Mutating a nanobody against a RecQ-1-like helix-turn-helix domain

The target was a RecQ-1-like helix-turn-helix domain-containing protein from Bacteroidota.

Target sequence, possibly a single domain of the protein: MKSIVNKSGQKVNIITNIDRKLPLEDIAKSQGKEIGELIKEIENIVASGTKINIDYHLNNILDEDTQQEIYDYFLEDAESDDISAAYDEFDGDFSEEELRLMKIKFMSEMAN

Starting nanobody, numbered sequentially along the chain: EVQLVESGGGLVQAGGSLRLSCVASGIDVDKRPMAWYRQPPGNERDWVATITKKLPLYADSVKGRFTVSRDNAKNTLYLQMNSLEPEDTATYYCWDFDSNIWGQGTLVTVSS

All structures and effects on binding described here came from computational prediction and are plausible estimates, not measurements.

The first mutant, Y58S in the nanobody's CDR2, was predicted to be deleterious. Neither the tyrosine nor the serine made a steady contact with the target, so the interface contacts did not explain the loss. The ring may have supported the nanobody's own structure. The starting design remained the baseline.

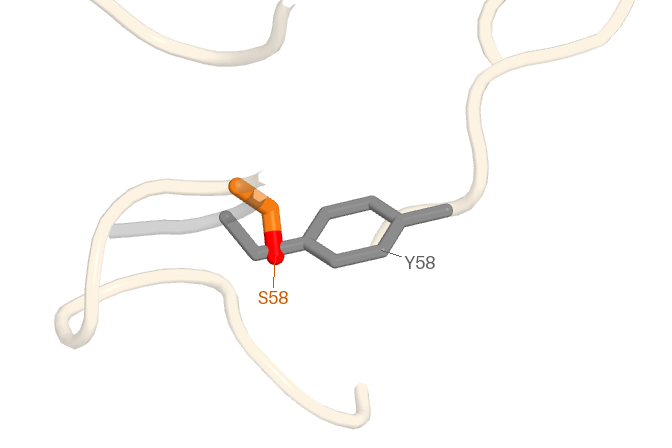
Y58S, with no target residue near enough to draw; close-ups show old side chains in gray, new ones in orange and target residues in blue. The close-ups each come from a single predicted structure, whose polar contacts are dashed; the description keeps to bonds found in a majority of the models.

P33F in CDR1, combined with Y58F, was predicted to destabilize the complex severely. P33 had rested against the target's L75 and M110, while Y58 had no steady partner, and the mutant could not be placed on the target with confidence. Phenylalanine is hydrophobic like those neighbors, but may have been too bulky to replace a compact proline. The two mutations' effects could not be separated.

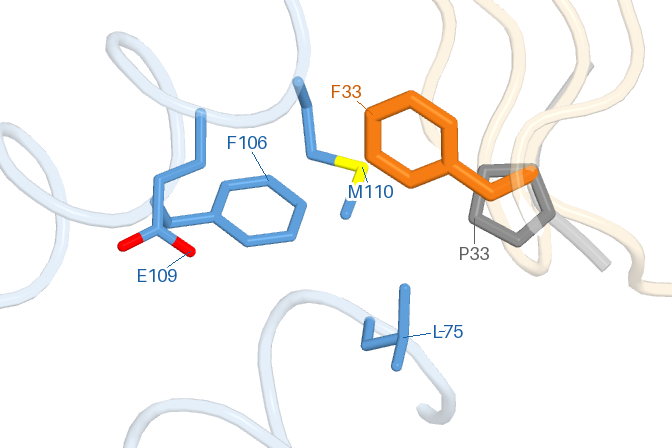
P33F laid onto the baseline pose, with target residues L75, F106, E109 and M110.

T50V, in CDR2, made the nanobody much less likely to bind, by the model. T50 had both packed against the target's M110 and hydrogen-bonded to its backbone; with valine, no reliable binding mode emerged. Valine has almost the shape of threonine but a methyl in place of the hydroxyl, which suggested that the hydrogen bond was important.

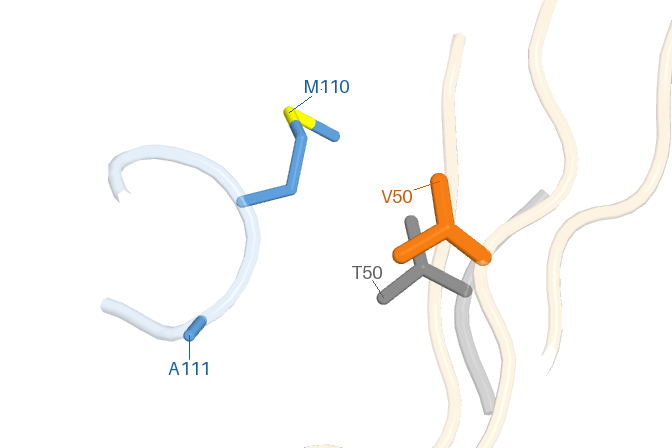
T50V beside target residues M110 and A111.

With T50N, predicted affinity was far lower, and the nanobody's position on the target was again uncertain. Asparagine can form hydrogen bonds, but its amide reaches farther than threonine's hydroxyl and it has no methyl to pack with. The target's M110 apparently called for a polar group in a precise place.

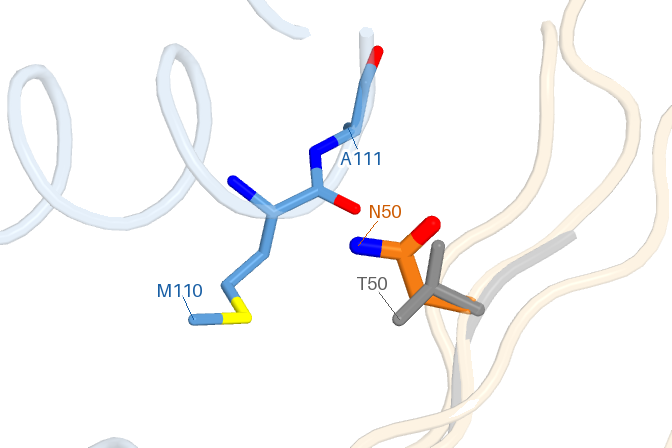
T50N superimposed on the baseline pose, near target residues M110 and A111.

P33D underperformed badly in silico. The proline's contacts with the target's L75 and M110 gave way to a complex with no well-defined arrangement. A carboxylate is costly to bury against leucine and methionine, and removing the proline may also have loosened CDR1.

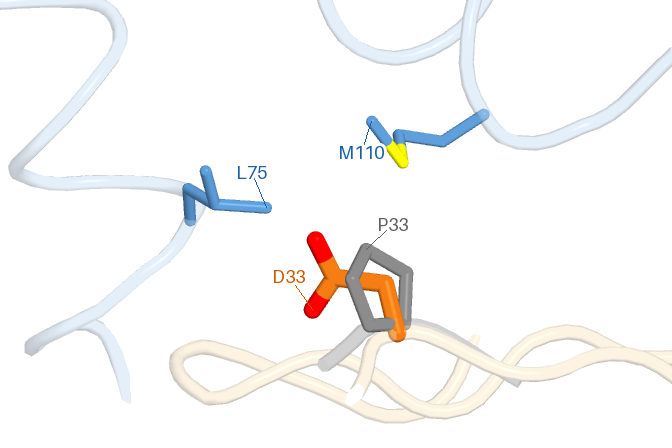
P33D laid onto the baseline pose, with target residues L75 and M110.

The CDR2 pair K54R and L55Y was predicted to be strongly deleterious. In the baseline, K54 lay against the target's D77 and E79 and formed a salt bridge with E79, while L55 fitted against A78, S80 and D81 in the same target loop. The mutant yielded no trustworthy pose. Since arginine preserves the charge, the larger ring at 55 was the more natural suspect, though neither mutation was tested alone.

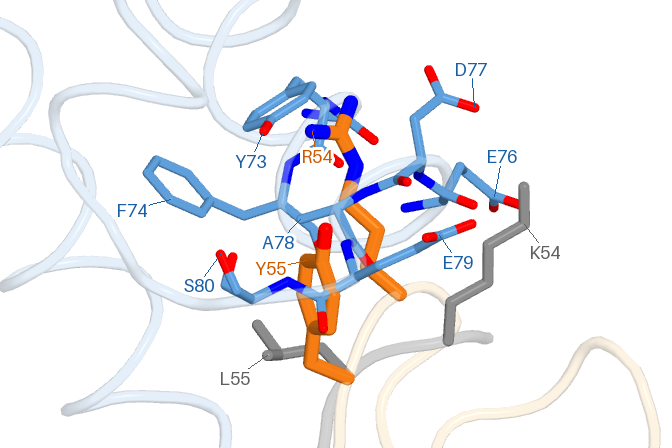
K54R and L55Y placed on the baseline pose, with target residues including D77, A78, E79 and S80.

T52L, also in CDR2, lowered predicted affinity sharply. T52 had touched the target's L75 and F106, whereas leucine kept only F106. The damage spread: the nanobody's P33 lost L75 and M110, and its K53 lost a backbone-to-backbone hydrogen bond with L75. The longer side chain probably held this part of the nanobody away from the target.

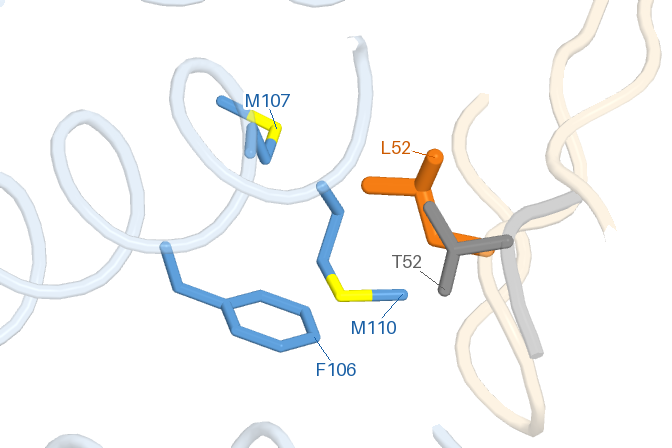
T52L with the old binder laid onto the new pose, beside target residues F106, M107 and M110.

By the model, T52S was also far less likely to bind. No convincing pose remained to show what became of the contacts with the target's L75 and F106. Crowding was unlikely with a smaller residue. Serine keeps threonine's hydroxyl but drops its methyl, perhaps leaving too polar a group against these hydrophobic neighbors.

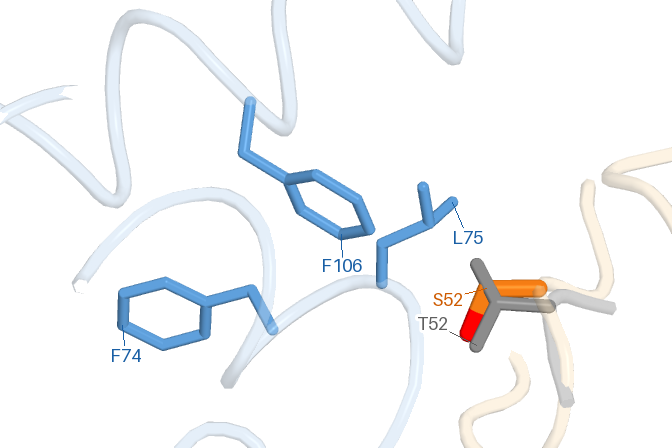
T52S near target residues F74, L75 and F106.

T52A was predicted to be beneficial, and it became the baseline. Alanine kept the contact with the target's L75 and gave up F106. In this complex the nanobody's P33 touched only M110, and its L55 made a backbone-to-backbone hydrogen bond with the target's A78. Taken with leucine and serine, the result suggested a tight, hydrophobic site where a lone methyl fitted without burying a hydroxyl.

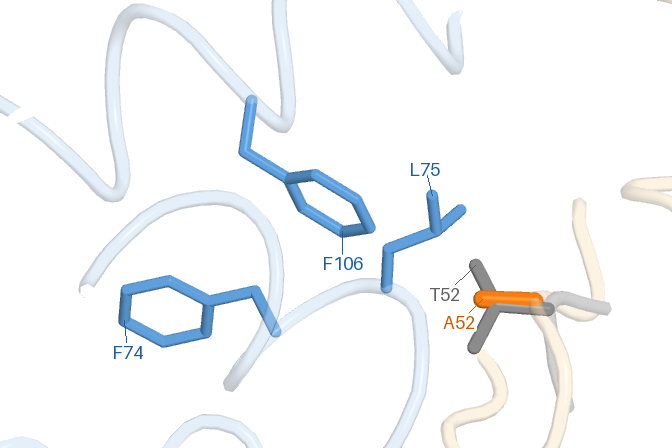
T52A near target residues F74, L75 and F106.

On this new baseline, T50M with L57K was predicted to destabilize the complex greatly, and the model found no dependable placement for it. Methionine cannot supply threonine's side-chain hydrogen bond to the target's M110. L57, in CDR2, had packed against the target's F106 and M107, a hydrophobic surface poorly suited to a charged lysine. Either mutation could have been enough.

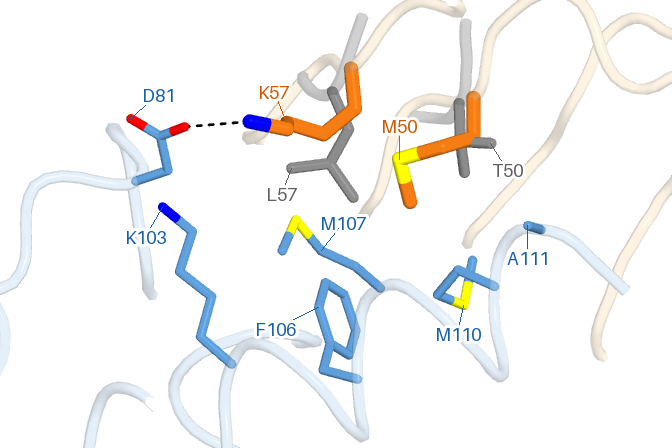
T50M and L57K among target residues D81, K103, F106, M107, M110 and A111.

P33Y together with F97P, in CDR3, underperformed the baseline in silico. Both original residues had leaned on the target's M110. The mutant adopted a different pose, in which Y33 hydrogen-bonded to the backbone of the target's V46, A47 and G49 and packed against A47, G49, M107, M110 and A111, while P97 only grazed A111. The tyrosine's extensive contacts belonged to another binding mode and did not add up to a better complex, so neither mutation was kept.

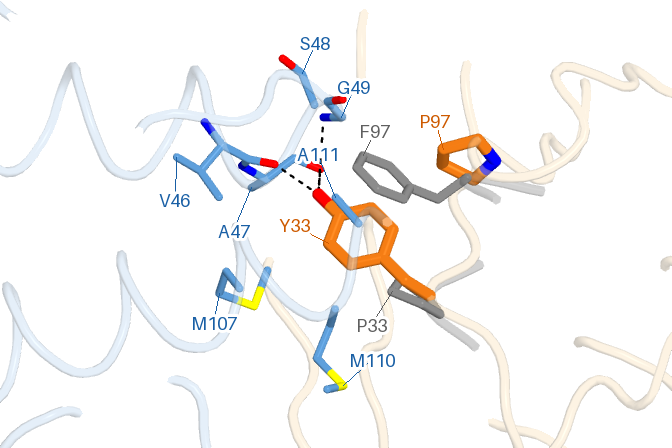
P33Y and F97P with the old binder laid onto the new pose, near target residues including V46, A47, G49, M110 and A111.

Predicted affinity fell steeply for L55F with F97G. L55 had lain along the target's A78, S80 and D81, its backbone bonded to A78, and F97 had covered M110; the mutant's pose was too uncertain to read. A rigid ring may have fitted the target loop poorly, and glycine left no side chain to meet M110, but the blame could not be divided.

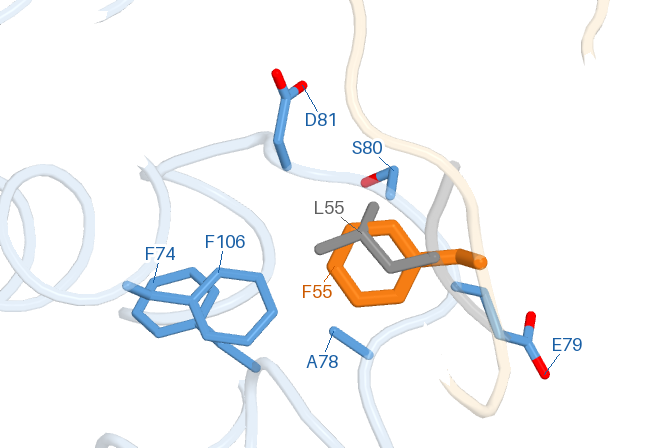
L55F beside target residues F74, A78, E79, S80, D81 and F106.

T50F was predicted to be highly deleterious. The ring packed against the target's F106 as well as M110, and the nanobody's L57 picked up D81. However, the hydrogen bond to the M110 backbone was gone, as was the contact between the nanobody's P33 and M110. The added hydrophobic packing apparently could not repay those losses.

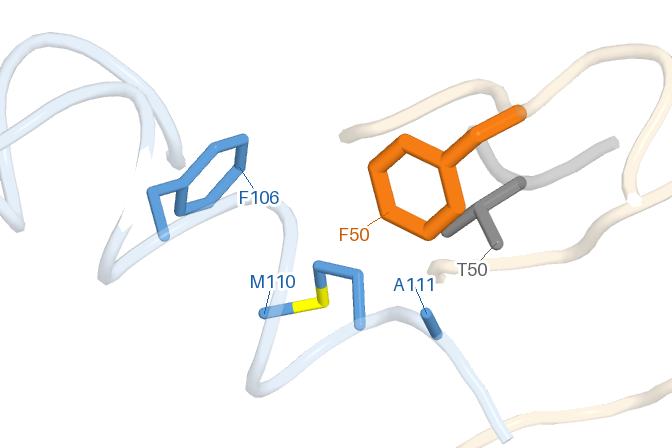
T50F against target residues F106, M110 and A111.

The mutant carrying P33N and L55P was much less likely to bind, according to the model, and had no clear docking position. Asparagine put a polar amide where proline had touched the target's M110. Proline at 55 removed the leucine that packed against the target's A78, S80 and D81, and its lack of a backbone NH may have broken the hydrogen bond to A78. Both were plausible causes.

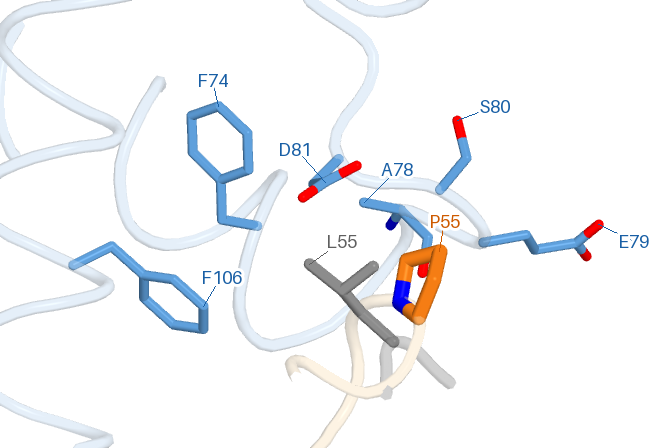
L55P laid onto the baseline pose, with target residues including A78, E79, S80 and D81.

K53R in CDR2, paired with N100K in CDR3, was predicted to stabilize the complex, and both mutations joined T52A in the baseline. Arginine did what lysine had done, packing against the target's E76, forming a salt bridge with it and keeping the backbone hydrogen bond to L75. Position 100 had no steady target contact before or after. Elsewhere, the nanobody's framework residue W47 gained a contact with the target's N112, and its L57 gained one with A111. Arginine's guanidinium may have paired better with the glutamate, or the extra positive charge may have suited this acidic target, but neither mutation could be credited alone.

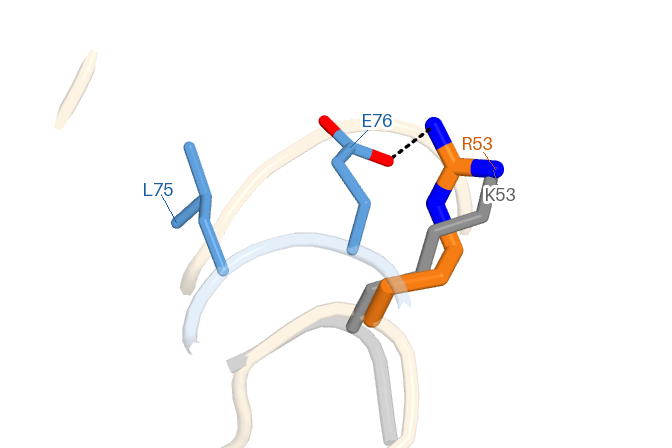
K53R beside target residues L75 and E76.

T50Y with L57N fell far short of that baseline in silico, leaving the binding mode unresolved. Tyrosine carries its hydroxyl at the far end of a ring, probably too distant to replace threonine's bond to the target's M110 backbone. Asparagine, meanwhile, offered a polar group to the target's M107 and A111, where leucine had packed. Their separate costs were unknown.

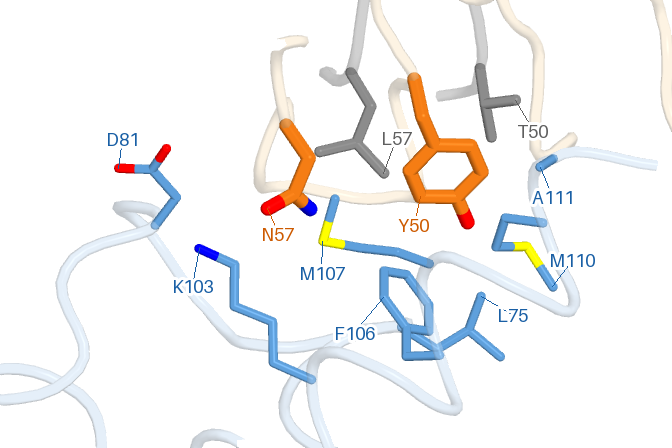
T50Y and L57N among target residues including F106, M107, M110 and A111.

For T50W with F97R, predicted affinity was much lower. The pose shifted: W50 packed against the target's M110 and A111 without the hydrogen bond, and R97 still touched M110 as phenylalanine had. The nanobody's W47 lost A111 and N112, while its L57 traded A111 for D81. The bulky indole may have pried the framework off the target's C-terminal end, although the arginine could have contributed.

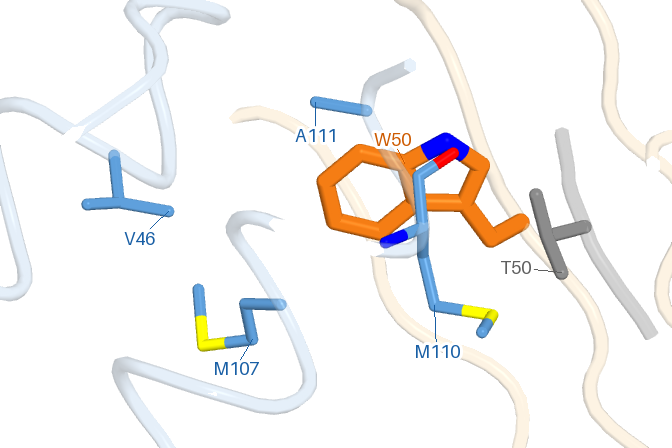
T50W near target residues V46, M107, M110 and A111.

L57Y was predicted to destabilize the complex markedly. Leucine had fitted against the target's M107 and A111, and with tyrosine the model could not settle on a credible pose. The site probably suited a medium-sized aliphatic side chain better than a long, flat ring with a polar tip.

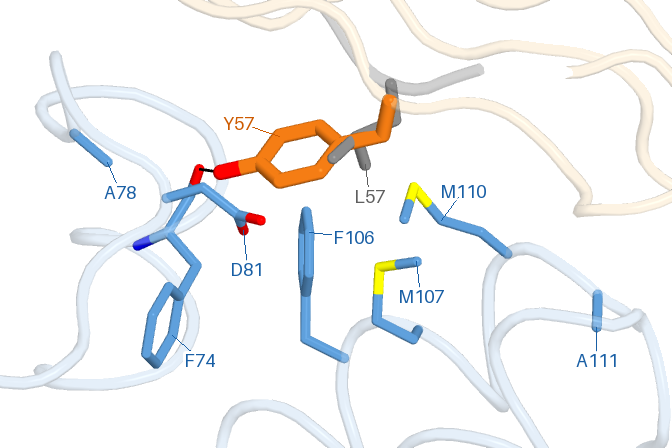
L57Y among target residues including D81, F106, M107, M110 and A111.

The best design overall carried T52A, K53R and N100K. It far outperformed the starting nanobody in silico, and its interface was predicted with confidence.

Final sequence: EVQLVESGGGLVQAGGSLRLSCVASGIDVDKRPMAWYRQPPGNERDWVATIARKLPLYADSVKGRFTVSRDNAKNTLYLQMNSLEPEDTATYYCWDFDSKIWGQGTLVTVSS

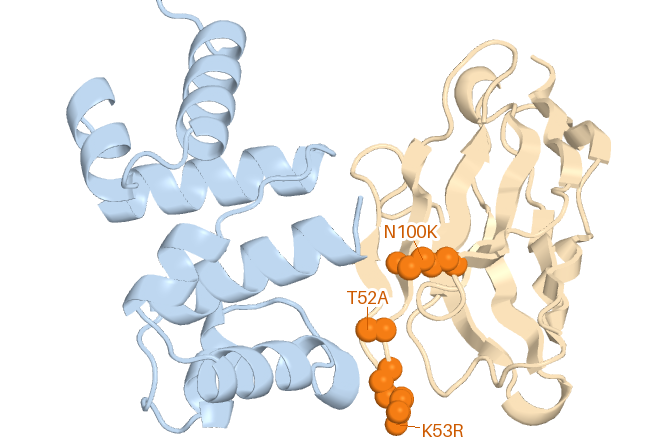
The final complex, with the target in pale blue, the nanobody in pale orange and the side chains that differ from the start as orange spheres.

The predictions favored a binder that fits closely around the target's M110, with P33, T50 and F97 all packing against it. Threonine at 50 also hydrogen-bonded to the M110 backbone, and every mutant that replaced it did far worse. At 52, facing the target's L75, the preference was for a very small nonpolar side chain: alanine outperformed threonine, while serine and leucine fell well behind. Leucine was favored at 57, against the target's M107 and A111, and at 55, against A78, S80 and D81, though 55 and 97 were only ever changed alongside another position.

Around that core, the best model placed basic residues opposite the target's glutamates, with R53 salt-bridged to E76 and K54 resting on E79, and backbone hydrogen-bonded to backbone between R53 and the target's L75. The framework held the target's C-terminal end, with Y37 bonded to the backbone of N112 and W47 packed against A111 and N112. Neither residue was varied. The predictions argued against losing the threonine hydroxyl at 50, putting a negative charge at 33, or trimming Y58 to serine despite its lack of steady target contacts. They also argued against bulk, since every mutant that brought a new aromatic ring to 33, 50, 55 or 57 underperformed, even when that ring made new contacts.